# Fitting a minibinder to a T9SS sorting domain

A phenylalanine sits beside a leucine on a loop of the target, a T9SS type A sorting domain-containing protein from Chitinophagaceae. The binder is a 66-residue miniprotein with two helices. Every structure and binding outcome here is computed, not measured.

Target sequence: MKKLYITLILILTLTCGSFAQRVYSSNNAIEVMVKIIRFYPNPATSVINFEFEAVDKSYTFQIYNFLGKKMADEPIANNKLSYNLENYYRGLYIFQVRDKGGNIVESGKFQVVK

Starting binder: SEALQKALEFLQKMQQELMDELDEVEENAGGDDDDDDDEEEEIIQQLLDQLETNTKMIIQIIEMDD

Predicted complex (target, then binder):
Amino acid sequence: MKKLYITLILILTLTCGSFAQRVYSSNNAIEVMVKIIRFYPNPATSVINFEFEAVDKSYTFQIYNFLGKKMADEPIANNKLSYNLENYYRGLYIFQVRDKGGNIVESGKFQVVK
Amino acid sequence: SEALQKALEFLQKMQQELMDELDEVEENAGGDDDDDDDEEEEIIQQLLDQLETNTKMIIQIIEMDD
């Protein structure tokens, strides 16, 4: 029963996501100026680290929770940004790098487990 | 932008349901009572991908409403 219910929900949401994915899907190869080298750990418990290839304070870094609440928003002023996860609930989080114009040039996801 | 607010509320409710389902599937996957573990891992991955996609839509809706 749960597997059938999960399947029906996934099919319904996937159909809706396909329209958003077409518009949201970027042409991934051209736009990388400040790139994340790595982020760790994933899943994370108490801290997560993001390492950047270059520092450029005109670029910004954001973290959002799975409901779209902005958890972090700061310029990329260091090669490494670290976040204490004390105030983060377990779940899925999205991070984004934006250029000076606000365009998303990189994004990804991580999980917080407690 | 009442339509956008309704879409946002719908997506956030769906996200909570998907997150609750992910939690339940991950909890059950720790048991040895079921020999469908490979199927559960596929479900987990699909839930994570859907959660990510929906979160990006939510962010975009919020930014459009500014």

Target residues are marked as such; all others belong to the binder. Each candidate is made from the running best, initially the starting binder, and compared with it.

## Candidate 1

Can Q12L + Q15I + D36A + I59G be regarded as beneficial for predicted binding?

Result: No, it is strongly detrimental. No reliable pose emerges. Gln12 and Gln15 normally hydrogen-bond to the backbone of target Leu67 and Phe66, which hydrocarbon side chains cannot do. Glycine also removes the side chain resting on target Tyr64 and may loosen helix 2.

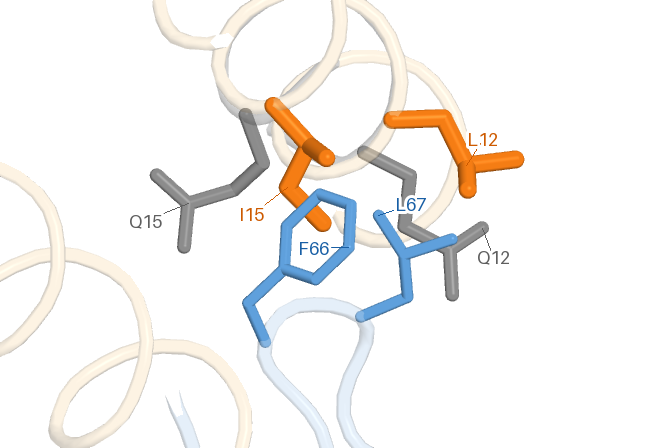
Q15I and Q12L overlaid on the earlier pose near target Phe66 and Leu67, with old side chains gray, new ones orange and target residues blue. Only one of the repeated predictions is pictured each time, with dashes for its possible hydrogen bonds; only those that persist from model to model count as bonds in the text.

## Candidate 2

Is D23F + G30A predicted to harm or help the complex?

Result: Help, so this becomes the running best. On helix 1, Asp23's salt bridge with target Arg90 gives way to a ring lying against target Arg90 and Gly91. Met19 also reaches target Leu92. Aromatic rings suit arginine's flat face, though Ala30, without steady target contact, may contribute by steadying the helix.

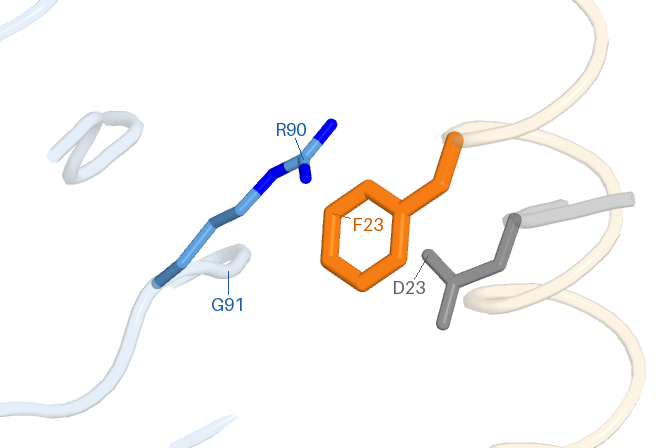
D23F beside target Arg90 and Gly91.

## Candidate 3

Does L8K + E26Q + L48K + E52F gain or lose predicted affinity?

Result: It gains, and becomes the running best. On helix 2, Phe52 gives up glutamate's salt bridge with target Lys109 but covers target Ile94, Ser107, Gly108 and Lys109, plausibly burying more surface. Gln26 hydrogen-bonds to target Gln111, while position 48 moves from there to target Lys109. No single change can claim the gain.

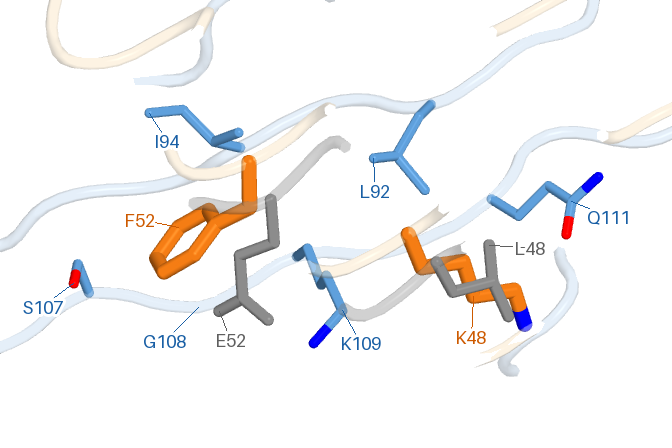
E52F and L48K near target Ile94, Ser107, Gly108, Lys109 and Gln111.

## Candidate 4

Would E17D + L22F + E24R make a stronger or weaker predicted binder?

Result: Weaker. Phe22 presses against target Gln111, which leucine only grazed, but Lys48 leaves target Lys109, Phe52 leaves target Ser107 and Gln16 leaves target Phe66. The added bulk may disturb the fit.

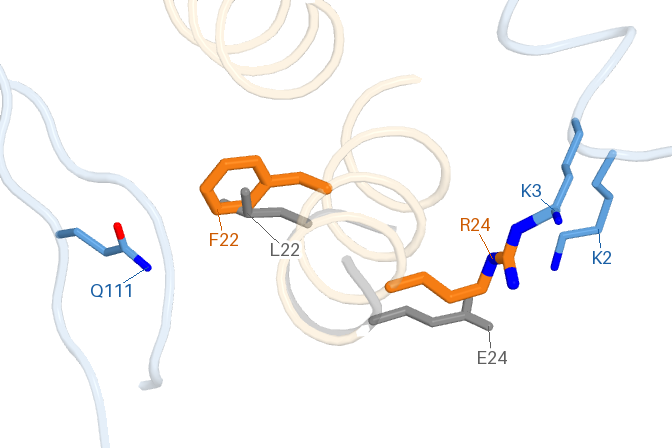
L22F and E24R with target Lys2, Lys3 and Gln111.

## Candidate 5

Where does the prediction sort Q12Y + D49R + L51I + E63D: stronger, weaker or no change?

Result: Weaker. Tyr12 touches target Leu67 without the backbone hydrogen bond, and reversing the charge at 49 removes a salt bridge with target Lys109. These losses are the likelier causes, since Ile51 still meets target Leu92 and Asp63 still pairs with target Arg98.

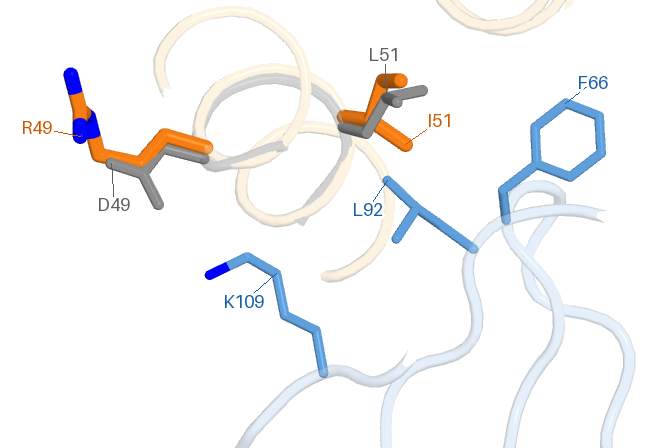
L51I and D49R near target Phe66, Leu92 and Lys109.

## Candidate 6

Up, down or flat: predicted binding after L18M + E21D + Q50K + F52Y?

Result: Flat, so the running best stays. Tyr52 covers much the same patch as phenylalanine and hydrogen-bonds to target Ser107, without evident benefit. The other positions have no steady target contact before or after.

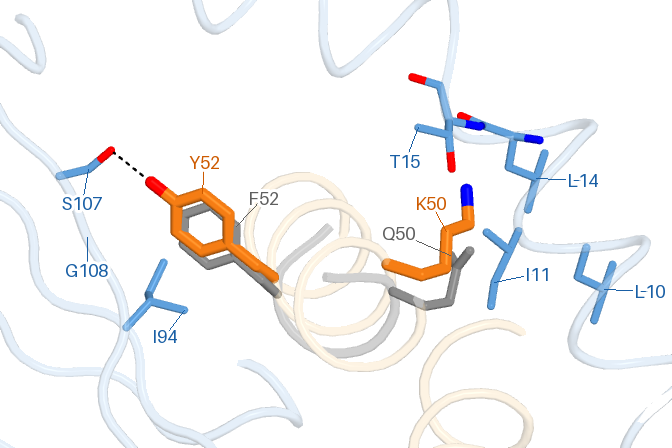
F52Y and Q50K with target residues including Ile94, Ser107 and Gly108.

## Candidate 7

Can L18F + I59M + I62R be considered beneficial for predicted engagement?

Result: No, it is highly detrimental. Phe18 reaches target Ile9 and Thr13, and Arg62 hydrogen-bonds to the backbone of target Gly68, but the binder shifts. Met59 loses isoleucine's contact with target Ile94, and Phe52 slips off target Ser107 and Gly108. Compact side chains may seat this end of helix 2 better.

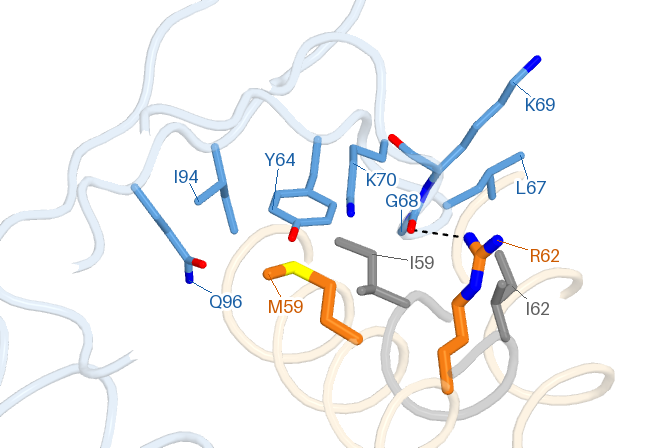
I59M and I62R near target Tyr64, Gly68 and Ile94.

## Candidate 8

Is Q15I + I58Y harmful or helpful to the modelled complex?

Result: Very harmful. Ile15 touches target Phe66 but cannot hydrogen-bond to its backbone. The larger Tyr58 spreads from target Leu67 onto Gly68, the pose moves, and Gln12 lets go of target Leu67. Losing both glutamine bonds probably matters.

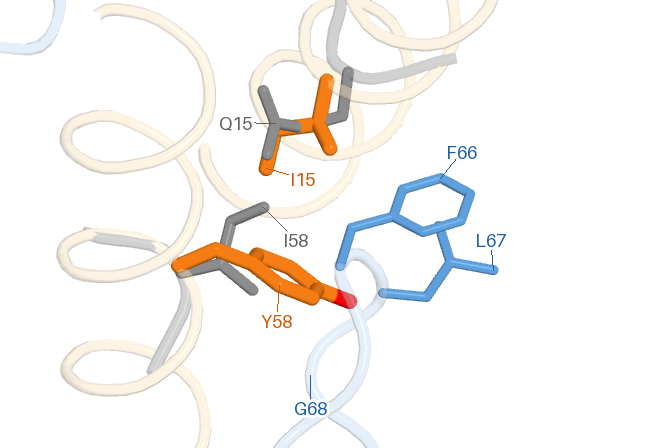
I58Y and Q15I near target Phe66, Leu67 and Gly68, with the old binder overlaid on the new pose.

## Candidate 9

Does Q16F + M19L + Q26H gain or lose computed affinity?

Result: It loses heavily. Met19 spans target Phe66, Gly91 and Leu92, whereas the shorter leucine reaches only the first. His26 drops the hydrogen bond to target Gln111. Phe16 adds contact with target Leu67, but the binder shifts and Phe23 leaves target Gly91.

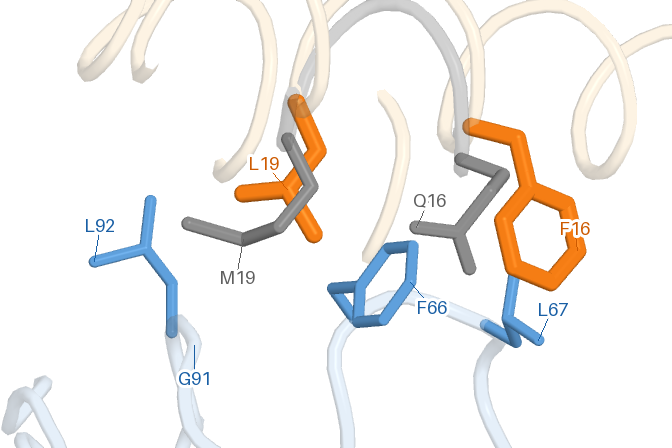
M19L and Q16F with target Phe66, Leu67, Gly91 and Leu92.

## Candidate 10

Would you call E17P + E21Q + F23K + Q26N a stronger or weaker binder in the prediction?

Result: Much weaker. Lys23 replaces the ring with a positive charge near target Arg90, and the shorter Asn26 misses target Gln111. Proline may also kink helix 1. Any of these could explain the displaced pose.

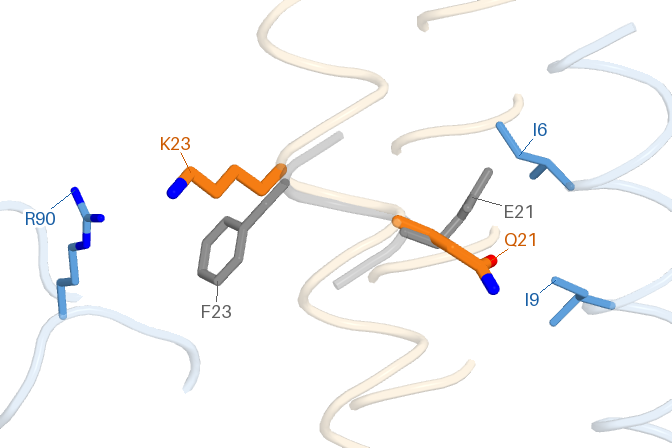
F23K and E21Q near target Ile6, Ile9 and Arg90, with the old binder overlaid on the new pose.

## Candidate 11

Which bin suits L18H + Q26N + F52M: predicted stronger, weaker or no change?

Result: Weaker, by far. The binder finds no dependable placement, so contacts cannot identify the cause. Shortening Gln26, the partner of target Gln111, is one suspect, shared with candidate 10.

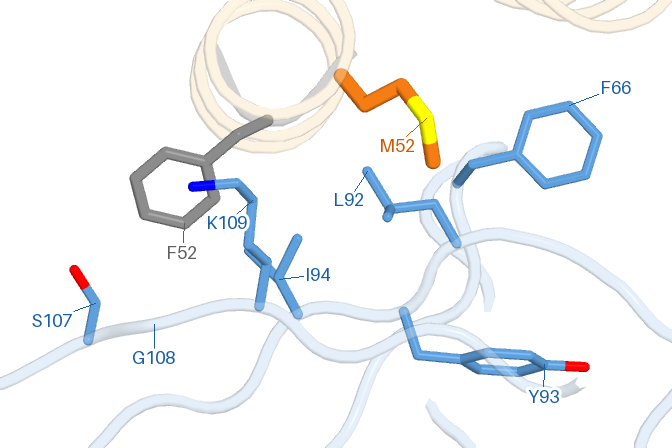
F52M overlaid on the earlier pose near target Ile94, Ser107, Gly108 and Lys109.

## Candidate 12

Up, down or flat: expected binding after Q12A + F52Q + K56M + I58D?

Result: Sharply down, with no trustworthy pose. Alanine cannot hydrogen-bond through its side chain as Gln12 does. Gln52 and Asp58 put polar groups where greasy ones met target Ile94 and Leu67, probably a poor match.

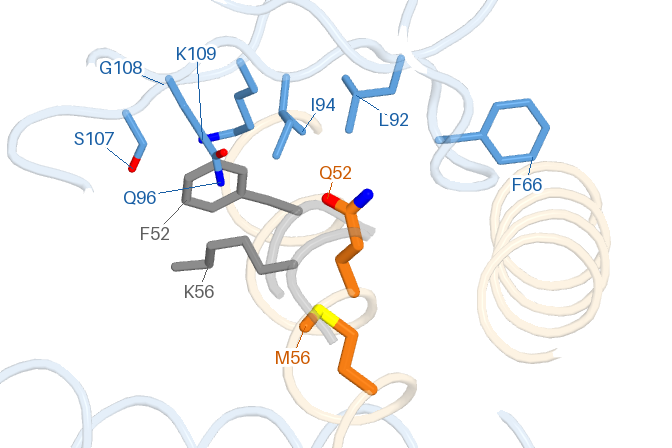
F52Q and K56M overlaid on the earlier pose near target Ile94, Gln96 and Lys109.

## Candidate 13

Can Q16L + L18F + F52M be regarded as beneficial for modelled binding?

Result: No, it is inconsequential. Met52 covers the same target residues as phenylalanine, suggesting that a ring is optional. Leu16 adds target Leu67 and Phe18 meets target Ile9. F52M and L18F are tolerated here, which points toward their companion changes in candidates 11 and 7.

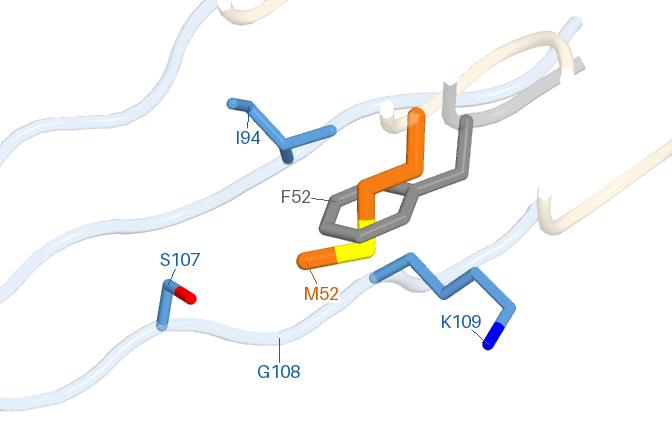
F52M with target Ile94, Ser107, Gly108 and Lys109.

## Candidate 14

Is M19E + Q26N + D49S + Q50L predicted to be harmful or helpful?

Result: Severely harmful. No convincing complex forms. Glutamate puts a charge where methionine lay against target Phe66 and Leu92, while the partners of target Gln111 and Lys109 at positions 26 and 49 are replaced too. The blame cannot be divided.

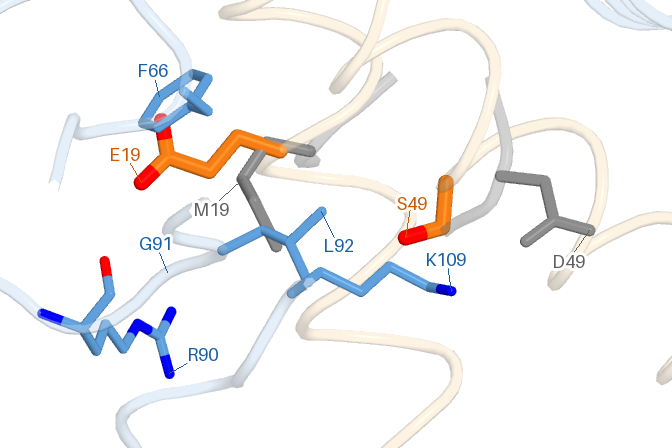
M19E and D49S overlaid on the earlier pose near target Phe66, Leu92 and Lys109.

## Candidate 15

Does Q15N + K56M gain or lose predicted affinity against the running best?

Result: Neither; affinity is roughly conserved, although the pose moves. Unlike isoleucine, Asn15 keeps the hydrogen bond to the backbone of target Phe66, suggesting that the amide matters more than length. Met56 settles against target Gln96, which lysine only brushed.

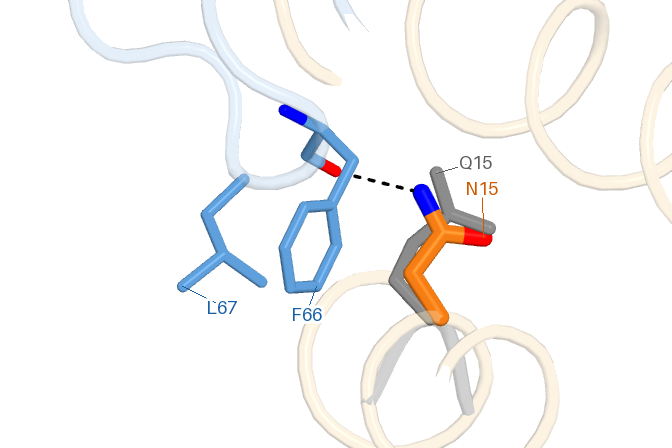
Q15N near target Phe66 and Leu67, with the old binder overlaid on the new pose.

## Candidate 16

With Q16R + N28R + D65L, is the predicted binder stronger or weaker?

Result: Stronger, and it becomes the running best. Position 16 trades target Phe66 for Leu67, against which arginine's long stem can lie. Arg28 and Leu65 make no steady target contact, so the contacts do little to explain the gain. Better helix formation or reduced negative charge might contribute.

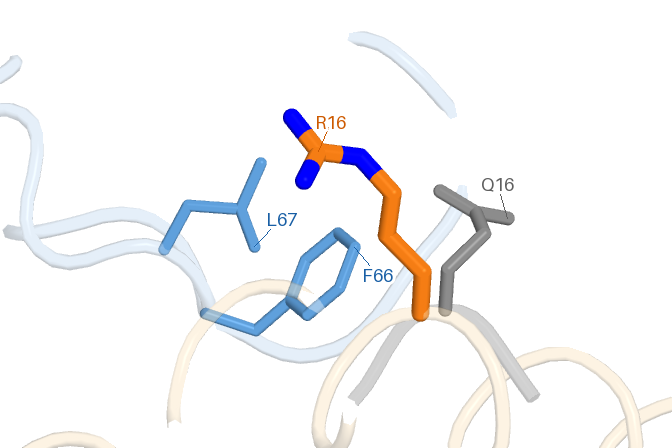
Q16R beside target Phe66 and Leu67.

## Candidate 17

How does F10A + Q15N sort by predicted binding: stronger, weaker or no change?

Result: No change. Asn15 again preserves the backbone bond to target Phe66, and position 10 has no steady target contact with either side chain.

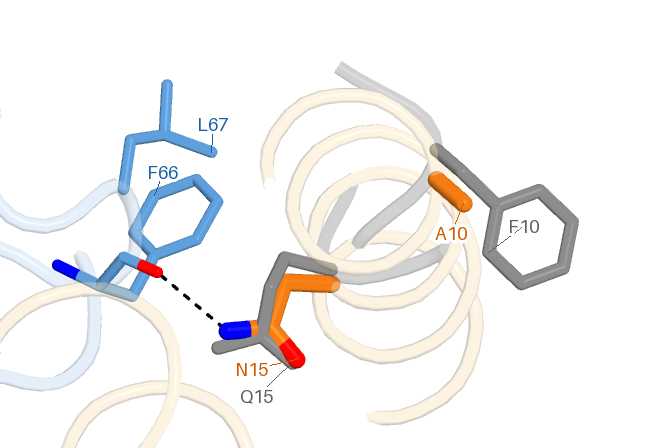
Q15N and F10A with target Phe66 and Leu67.

## Candidate 18

Up, down or flat: computed binding after K56M + M57I + M64A?

Result: Flat. Met56 rests on target Ile94 and Gln96, apparently adding little. Positions 57 and 64 have no lasting hold on the target.

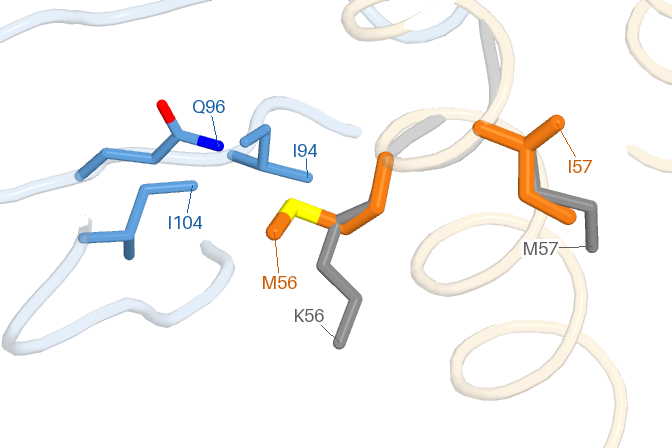
K56M and M57I near target Ile94, Gln96 and Ile104.

## Candidate 19

Can Q5R + Q15N + L51I be counted as beneficial for predicted engagement?

Result: No, it is inconsequential. Asn15 keeps its bond, Ile51 replaces leucine against target Leu92, and Arg5 makes no steady contact. L51I therefore seems an unlikely cause of candidate 5's decline.

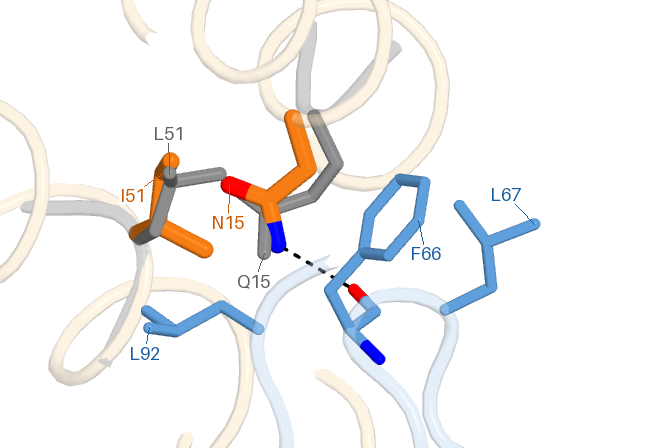
Q15N and L51I with target Phe66, Leu67 and Leu92.

## The overall best

Candidate 16 is predicted to bind far better than the start, with a confidently modelled interface. It carries D23F + G30A, L8K + E26Q + L48K + E52F and Q16R + N28R + D65L.

Final binder: SEALQKAKEFLQKMQRELMDELFEVQERAAGDDDDDDDEEEEIIQQLKDQLFTNTKMIIQIIEMLD

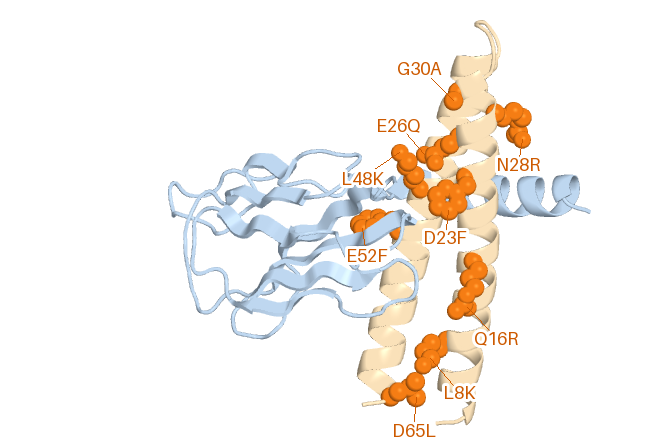
The final complex, with the target pale blue, the binder pale orange and side chains that differ from the start as orange spheres.

## What this target wants

The predictions favor hydrogen bonds to the backbone of target Phe66 and Leu67, supplied by Gln12, an amide at 15 and Thr55. Around these, they favor nonpolar cover: Met19 across target Phe66, Gly91 and Leu92; Phe23 on target Arg90; leucine or isoleucine at 51; and phenylalanine, tyrosine or methionine at 52 over target Ile94. Isoleucines at 58, 59 and 62 seat helix 2, while Gln26, Asp49 and Glu63 pair with target Gln111, Lys109 and Arg98.

They disfavor removing the amides at 12 and 15, replacing Met19 or Gln26, putting like charges near target Arg90 or Lys109, swapping those isoleucines, and placing proline or glycine within a helix. Because changes always come in groups, each preference remains an inference.